# Nanobody substitutions at the surface of a DUF4258 domain-containing protein

The target was a DUF4258 domain-containing protein from Actinomycetes.

Target sequence: MRIHLGLVTATPSVERKLRSKHRGLTLADVRAAIQWPAVCASAWDDHPEYGRRLMAIGNDGRGEIVCYLTPIPYWDEDADTWALRTAWRL

Starting nanobody, numbered sequentially: QVQLQESGGGLVQAGGSLRLSCAASGSSFGFNLMGWYRQAPGKQRELLASILISGGALYADSVKDRFTISRDNAKNTVYLQINSLKPEDTAVYYCNSLNFEGEDTLDEYWGQGTQVTVSS

Predicted structure:
């Protein structure tokens, strides 16, 4: 089944982290890069501490953004809605 | 510690092709996200292509119809096929590896670069 990032969400805590620790990155920037209909690439990543996360890469028109996401609900790899864990502008 | 070595650069005539290689060694963890960049004299380094461990790739618009990134995970090597070369493609080409330590730290590893020179 193909990954579909229909809606990317973030908690206020994640948005604050991106703004303060990740060069002012915003949820809007991330959505522009990876949320449908943006073209992005993704791969599953299994981390011993953080568990299974989706790594996604896209471009918001100002550069490449890389991020980790988990589906909502966390067990549904066919989910339309995804929670942003973290992101970096490259 | 990750070590990256680029190769395959050289002098080529306009319209020609080269295949650049980036061999990775060192750390025992995987190379989840690898990229190719270039930098011409007096210009900022620019991202050309990125590739995930799965083979999924993303390209800069300026090169997406001429360049192809690929990887051989068994050899820990990433390639950049650069076709239909133009004098404007003259630059030092670098590969990098991004290592994510959880969700707060991003470690970047860079190669020394390989020169590509395109004559008209």
């Amino acid at each position: 089944m193909r990954i579909h990032l229909g809606l990317v969400t973030a908690t206020p805590s994640v948005e604050r982290k991106l703004r303060s620790k990740h060069r002012g990155l915003t949820l809007a920037d991330v959505r522009a890069a990876i949320q449908w209909p943006a073209v992005c690439a993704s791969a599953w990543d299994d981390h011993p501490e953080y568990g299974r996360r989706l790594m996604a890469i896209g471009n918001d028109g100002r550069g490449e953004i890389v991020c980790y996401l988990t589906p909502i609900p966390y067990w549904d790899e066919d989910a339309d809605t995804w929670a942003l864990r973290t992101a970096w502008r490259l | 510690q990750v070590q990256l070595q680029e190769s395959g650069g050289g002098l080529v005539q306009a319209g020609g092709s080269l295949r650049l290689s980036c061999a990775a060694s060192g750390s025992s963890f995987g190379f989840n996200l690898m990229g190719w960049y270039r930098q011409a004299p007096g210009k900022q380094r620019e991202l050309l292509a990125s590739i995930l461990i799965s083979g999924g790739a993303l390209y800069a618009d300026s090169v997406k119809d001429r360049f192809t990134i690929s990887r051989d995970n068994a050899k820990n090597t990433v390639y950049l096929q650069i076709n239909s070369l133009k004098p404007e493609d003259t630059a030092v080409y670098y590969c990098n590896s991004l290592n994510f330590e959880g969700e707060d730290t991003l470690d970047e590893y860079w190669g020394q670069g390989t020169q590509v020179t395109v004559s008209s």

All structures and binding effects described here were predicted by computation, and none was measured.

## 1. N32F/F100Y/E103I

This variant was predicted to bind far more weakly than the starting template and could not be placed reliably. In the template, N32 hydrogen-bonded to target D45, F100 lay against target M55, V66, Y68 and W88, and E103 formed salt bridges with target R53 and R85. Losing these polar partnerships was a plausible cause, although no substitution was isolated.

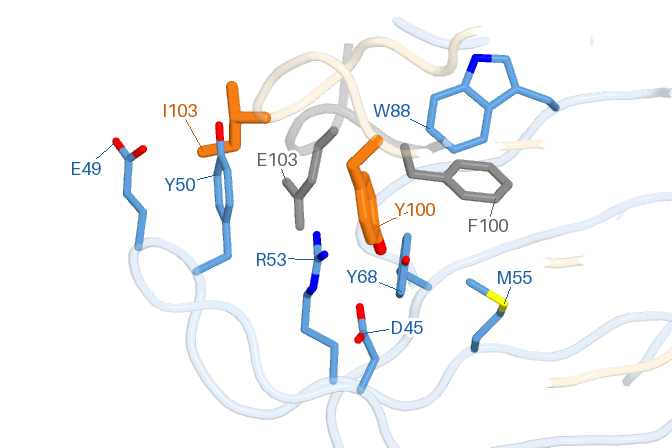
E103I and F100Y, overlaid on the earlier pose near target R53, M55, Y68 and W88, with old side chains gray, new ones orange and target residues blue. Only one of the repeated predictions is pictured each time, with dashes for its possible hydrogen bonds; the text counts only contacts that most of the models share.

## 2. L58F

Predicted affinity fell sharply with L58F in CDR2. The phenylalanine kept leucine's contacts with target I57 and G58 but exchanged E64 for A41, while binder S50 lost its hydrogen bond to target E64. The larger ring may have displaced its neighbours.

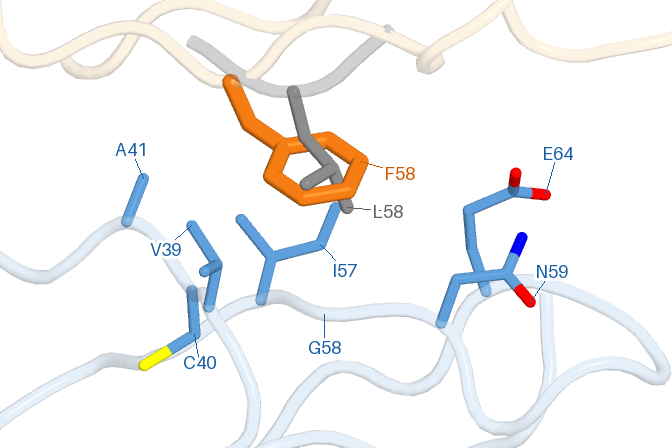
L58F beside target A41, I57, G58 and E64.

## 3. S54G/F100S

The modelled interaction got weaker with S54G/F100S. Binder position 54 was peripheral before and after. At position 100, serine retained only target Y68 from the hydrophobic patch that phenylalanine had covered, making the lost nonpolar surface the likelier explanation.

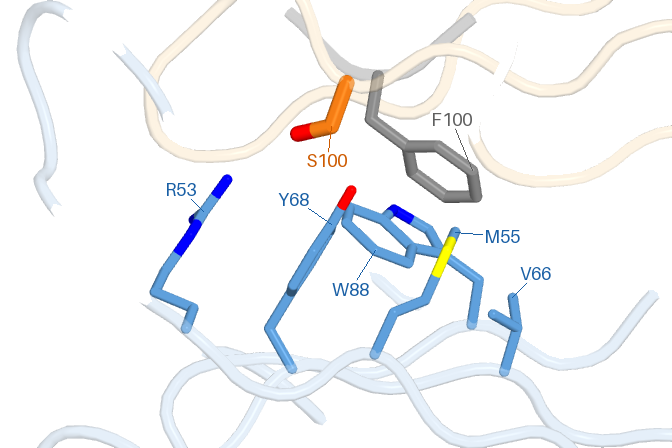
F100S near target M55, V66, Y68 and W88.

## 4. G56N/D104E

G56N/D104E was predicted to bind more tightly and became the template. Both original residues had only grazed the target. N56 in CDR2 now hydrogen-bonded to the backbone of target W44, and E104 in CDR3, one methylene longer than aspartate, formed a salt bridge with target K17.

The nanobody also shifted, bringing its framework Y37 and R45 against target E64 and its Q44 to the backbone of target G61. Binder N32 released target D45. With so much changing, neither substitution could be credited alone.

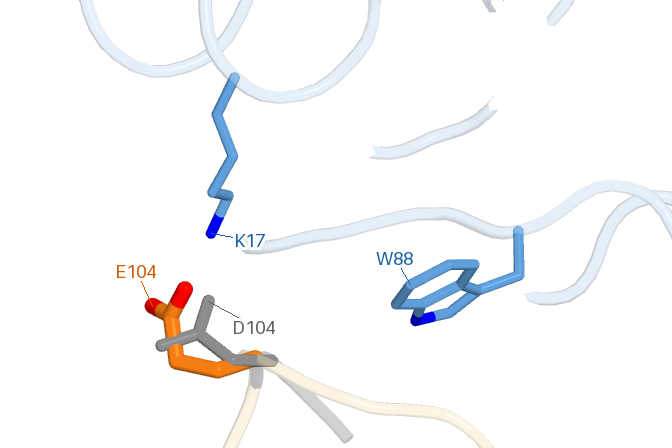
D104E near target K17 and W88.

## 5. L52R/F100R

With L52R/F100R, predicted affinity dropped steeply. R100 formed a salt bridge with target D45 but gave up M55 and V66, and R52 only brushed the D45 that leucine had rested against. Binder N56 lost its hydrogen bond, and binder L58 left target M55 and I57. The new charge pair apparently could not offset these losses.

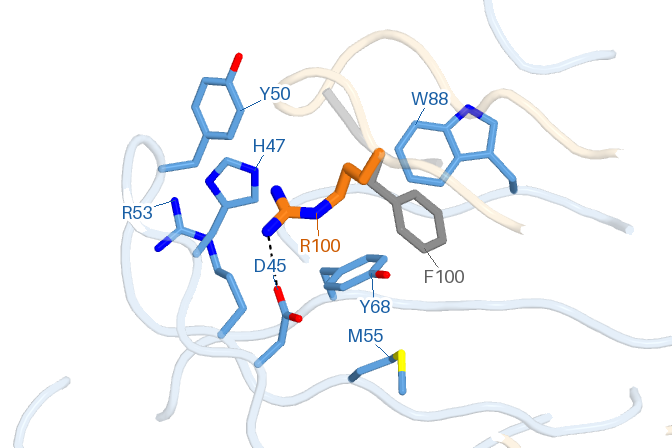
F100R among target D45, H47, M55, Y68 and W88.

## 6. T105I

T105I strengthened the modelled interaction and was carried forward. Threonine had scarcely reached target W88, whereas isoleucine settled against it, a suitable pairing of an aliphatic side chain with an indole ring. CDR3 also rearranged: G102 gained a backbone hydrogen bond to target R53, E103 exchanged target R53 for K17, and L106 left W88. The benefit may have come partly from this adjustment.

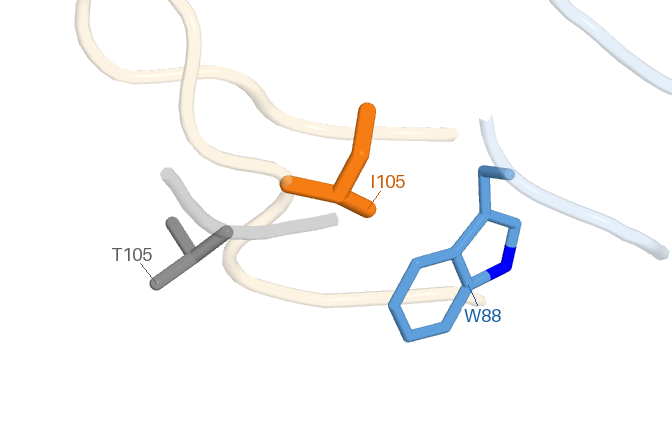
T105I beside target W88.

## 7. G102I/I105Y

G102I/I105Y was predicted to bind much more weakly. The backbone hydrogen bond from binder position 102 to target R53 disappeared, and both new side chains merely skimmed target W88. Glycine may have allowed a loop conformation unavailable to isoleucine, although the tyrosine could also have been responsible.

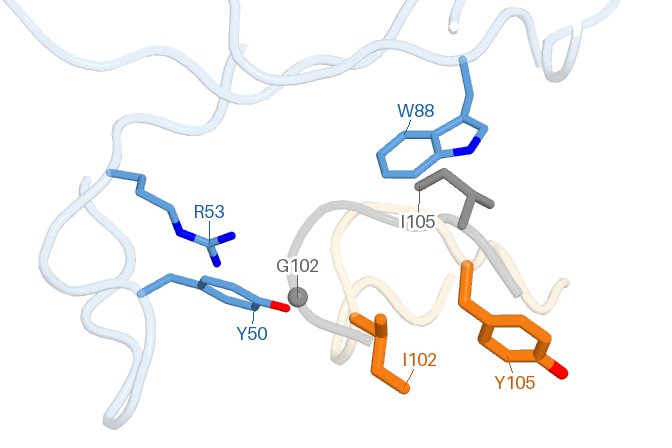
G102I and I105Y near target Y50, R53 and W88.

## 8. L33F

The modelled interaction became far weaker with L33F in CDR1. Phenylalanine kept leucine's contact with target M55 and added I57, but binder L58 lost both. The ring therefore seemed to compete with a neighbour for the same surface.

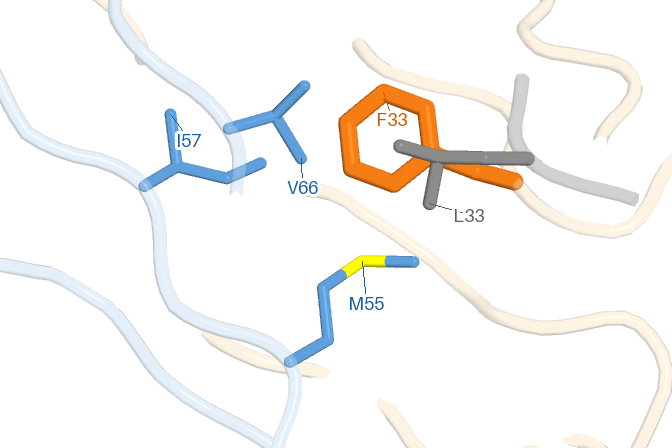
L33F near target M55, I57 and V66.

## 9. N56R/F100M/G102F

Predicted affinity fell greatly for this variant, which yielded no dependable binding geometry. In the template, N56 bonded to the backbone of target W44, F100 touched target M55 and Y68, and the G102 backbone bonded to target R53. Without a reliable structure, the loss could not be traced to any one of them.

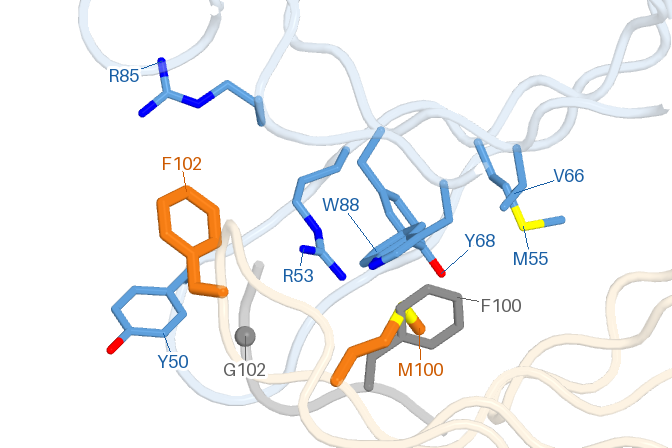
F100M and G102F near target R53, M55, Y68 and W88.

## 10. L52K

L52K lowered predicted affinity substantially. Lysine formed a salt bridge with target D45 but lost leucine's contact with target M55, as did binder F100. As with the earlier arginine, positive charge seemed a poor replacement for nonpolar contact here, despite the nearby acid.

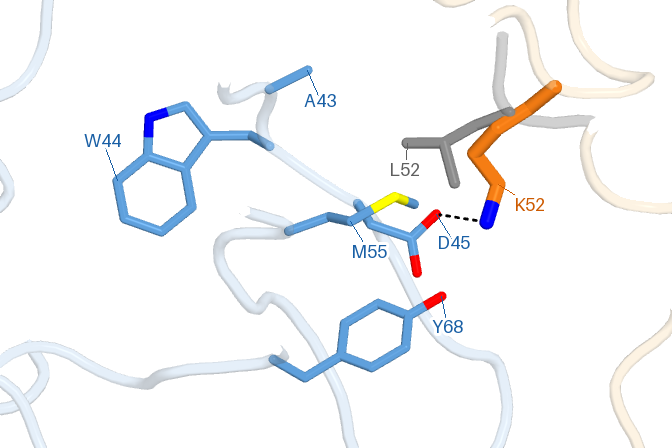
L52K near target D45 and M55.

## 11. S50A/E103A

This pair was predicted to bind far more weakly. Binder position 50 remained marginal to target I57. A103 kept the backbone hydrogen bond to target T86 but lacked glutamate's salt bridges to target K17 and R85. Removing an acid from this basic patch was the more probable cause.

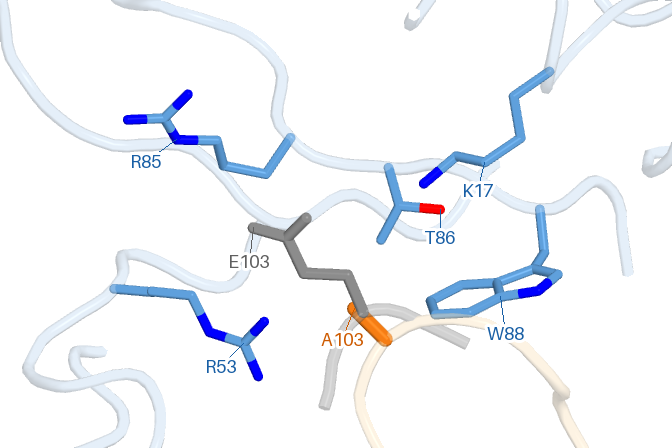
E103A near target K17, R53, R85 and T86.

## 12. L58K

Predicted affinity declined steeply with L58K. Leucine had covered target A41, S42, A43, M55 and I57, whereas lysine touched only I57 and G58. The nanobody shifted, breaking the contacts of its Y37 with target E64 and its Q44 with target G61. This largely nonpolar site probably accommodated a charge poorly.

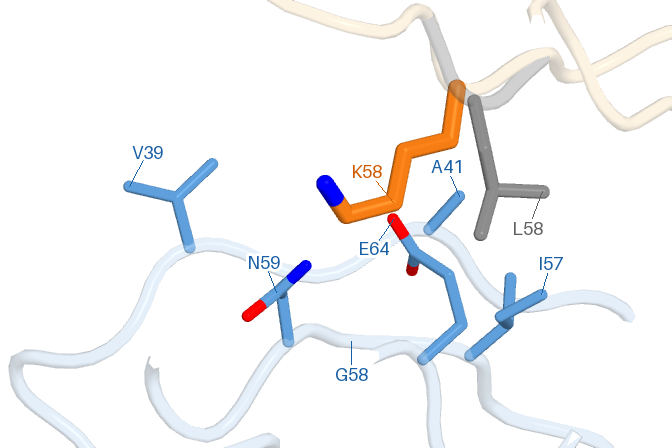
L58K near target A41, I57 and G58, with the old binder overlaid on the new pose.

## 13. L98F

L98F in CDR3 greatly weakened the modelled interaction. Leucine had touched target V66 and L90, but phenylalanine kept only L90. The binder moved, separating its L33 from target M55 and its Y37 from target E64 and L90, which suggested too little room for the ring.

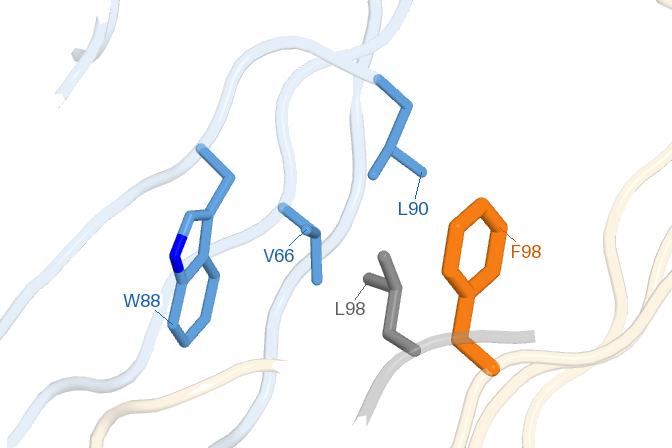
L98F near target V66, W88 and L90.

## 14. N32S/F100I/I105R

This variant was predicted to bind more tightly and replaced the template. Binder position 32 had no persistent contact before or after. I100 kept target Y68 and exchanged M55 for W88, while R105 largely gave up W88. Binder E103 traded its salt bridge with target K17 for one with R53, and new backbone hydrogen bonds linked it to target K17 and binder E104 to target H22. The gain may have reflected a better-seated CDR3, with no single substitution demonstrably responsible.

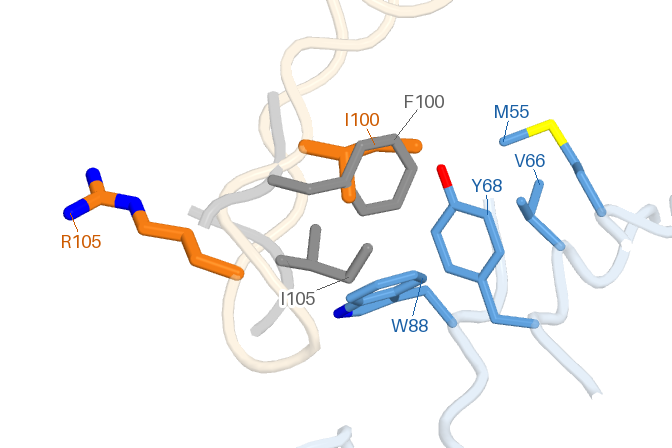
F100I and I105R near target M55, Y68 and W88.

## 15. F29S/L106P/E108D

F29S/L106P/E108D produced a large fall in predicted affinity. Binder position 29 stayed clear of the target. Proline retained only W88 of leucine's target partners V66, W88 and L90, and the shorter D108 no longer reached target L90. Binder R105 also approached target R23, a potentially repulsive pairing. Any of these changes could have contributed.

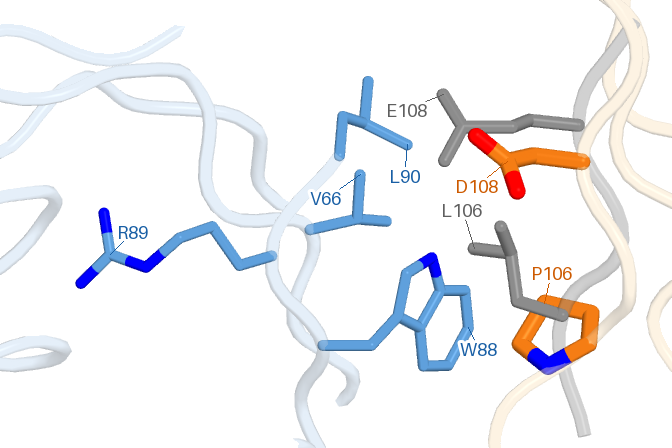
L106P and E108D near target V66, W88 and L90.

## 16. L58P/I100V/E104D

The modelled interaction got much weaker with L58P/I100V/E104D. P58 lost target I57, and V100 kept target Y68 and W88. D104 preserved the salt bridge to target K17 but not the backbone hydrogen bond to H22. Binder L106 and E108 also left target L90. Several modest losses may have accumulated.

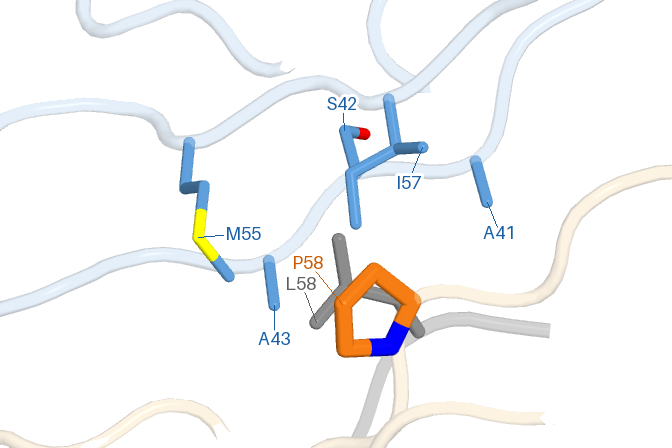
L58P against target A41, S42, A43, M55 and I57.

## The resulting design and the target's preferences

Variant 14 was the best overall, carrying N32S, G56N, F100I, D104E and T105R relative to the start. Its interface was modelled with confidence, and it was predicted to bind far more tightly than the starting nanobody.

Final sequence: QVQLQESGGGLVQAGGSLRLSCAASGSSFGFSLMGWYRQAPGKQRELLASILISGNALYADSVKDRFTISRDNAKNTVYLQINSLKPEDTAVYYCNSLNIEGEERLDEYWGQGTQVTVSS

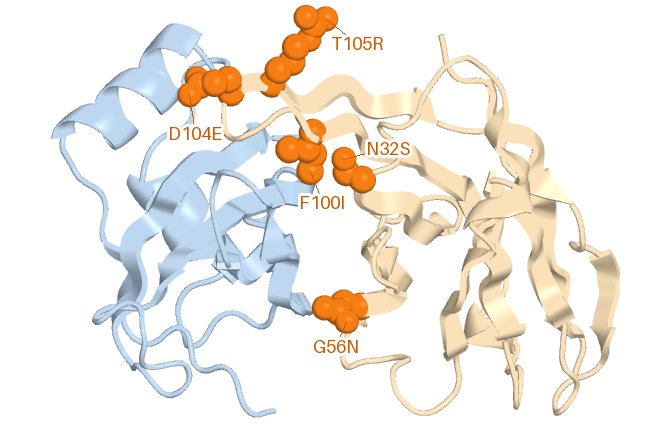
The final complex, with the target pale blue, the binder pale orange and side chains differing from the start as orange spheres.

The predictions favored aliphatic side chains over the target's hydrophobic face: binder L33, L52 and L58 around target M55, L98 and L106 at target L90, and I100 against target Y68 and W88. Binder position 105 accepted either isoleucine or arginine, in different backgrounds.

Around this core, they favored binder E103 beside target R53 and R85, E104 beside target K17, N56 at the backbone of target W44, and glycine at 102, although these preferences rested on combined substitutions. Framework Y37, Q44 and R45 added contacts at target E64 and G61.

The clearest substitutions to avoid were phenylalanine at binder positions 33, 58 and 98 and lysine at 52 and 58. Each lowered predicted affinity sharply on its own, even where it gained a contact, and each disturbed contacts elsewhere in the interface.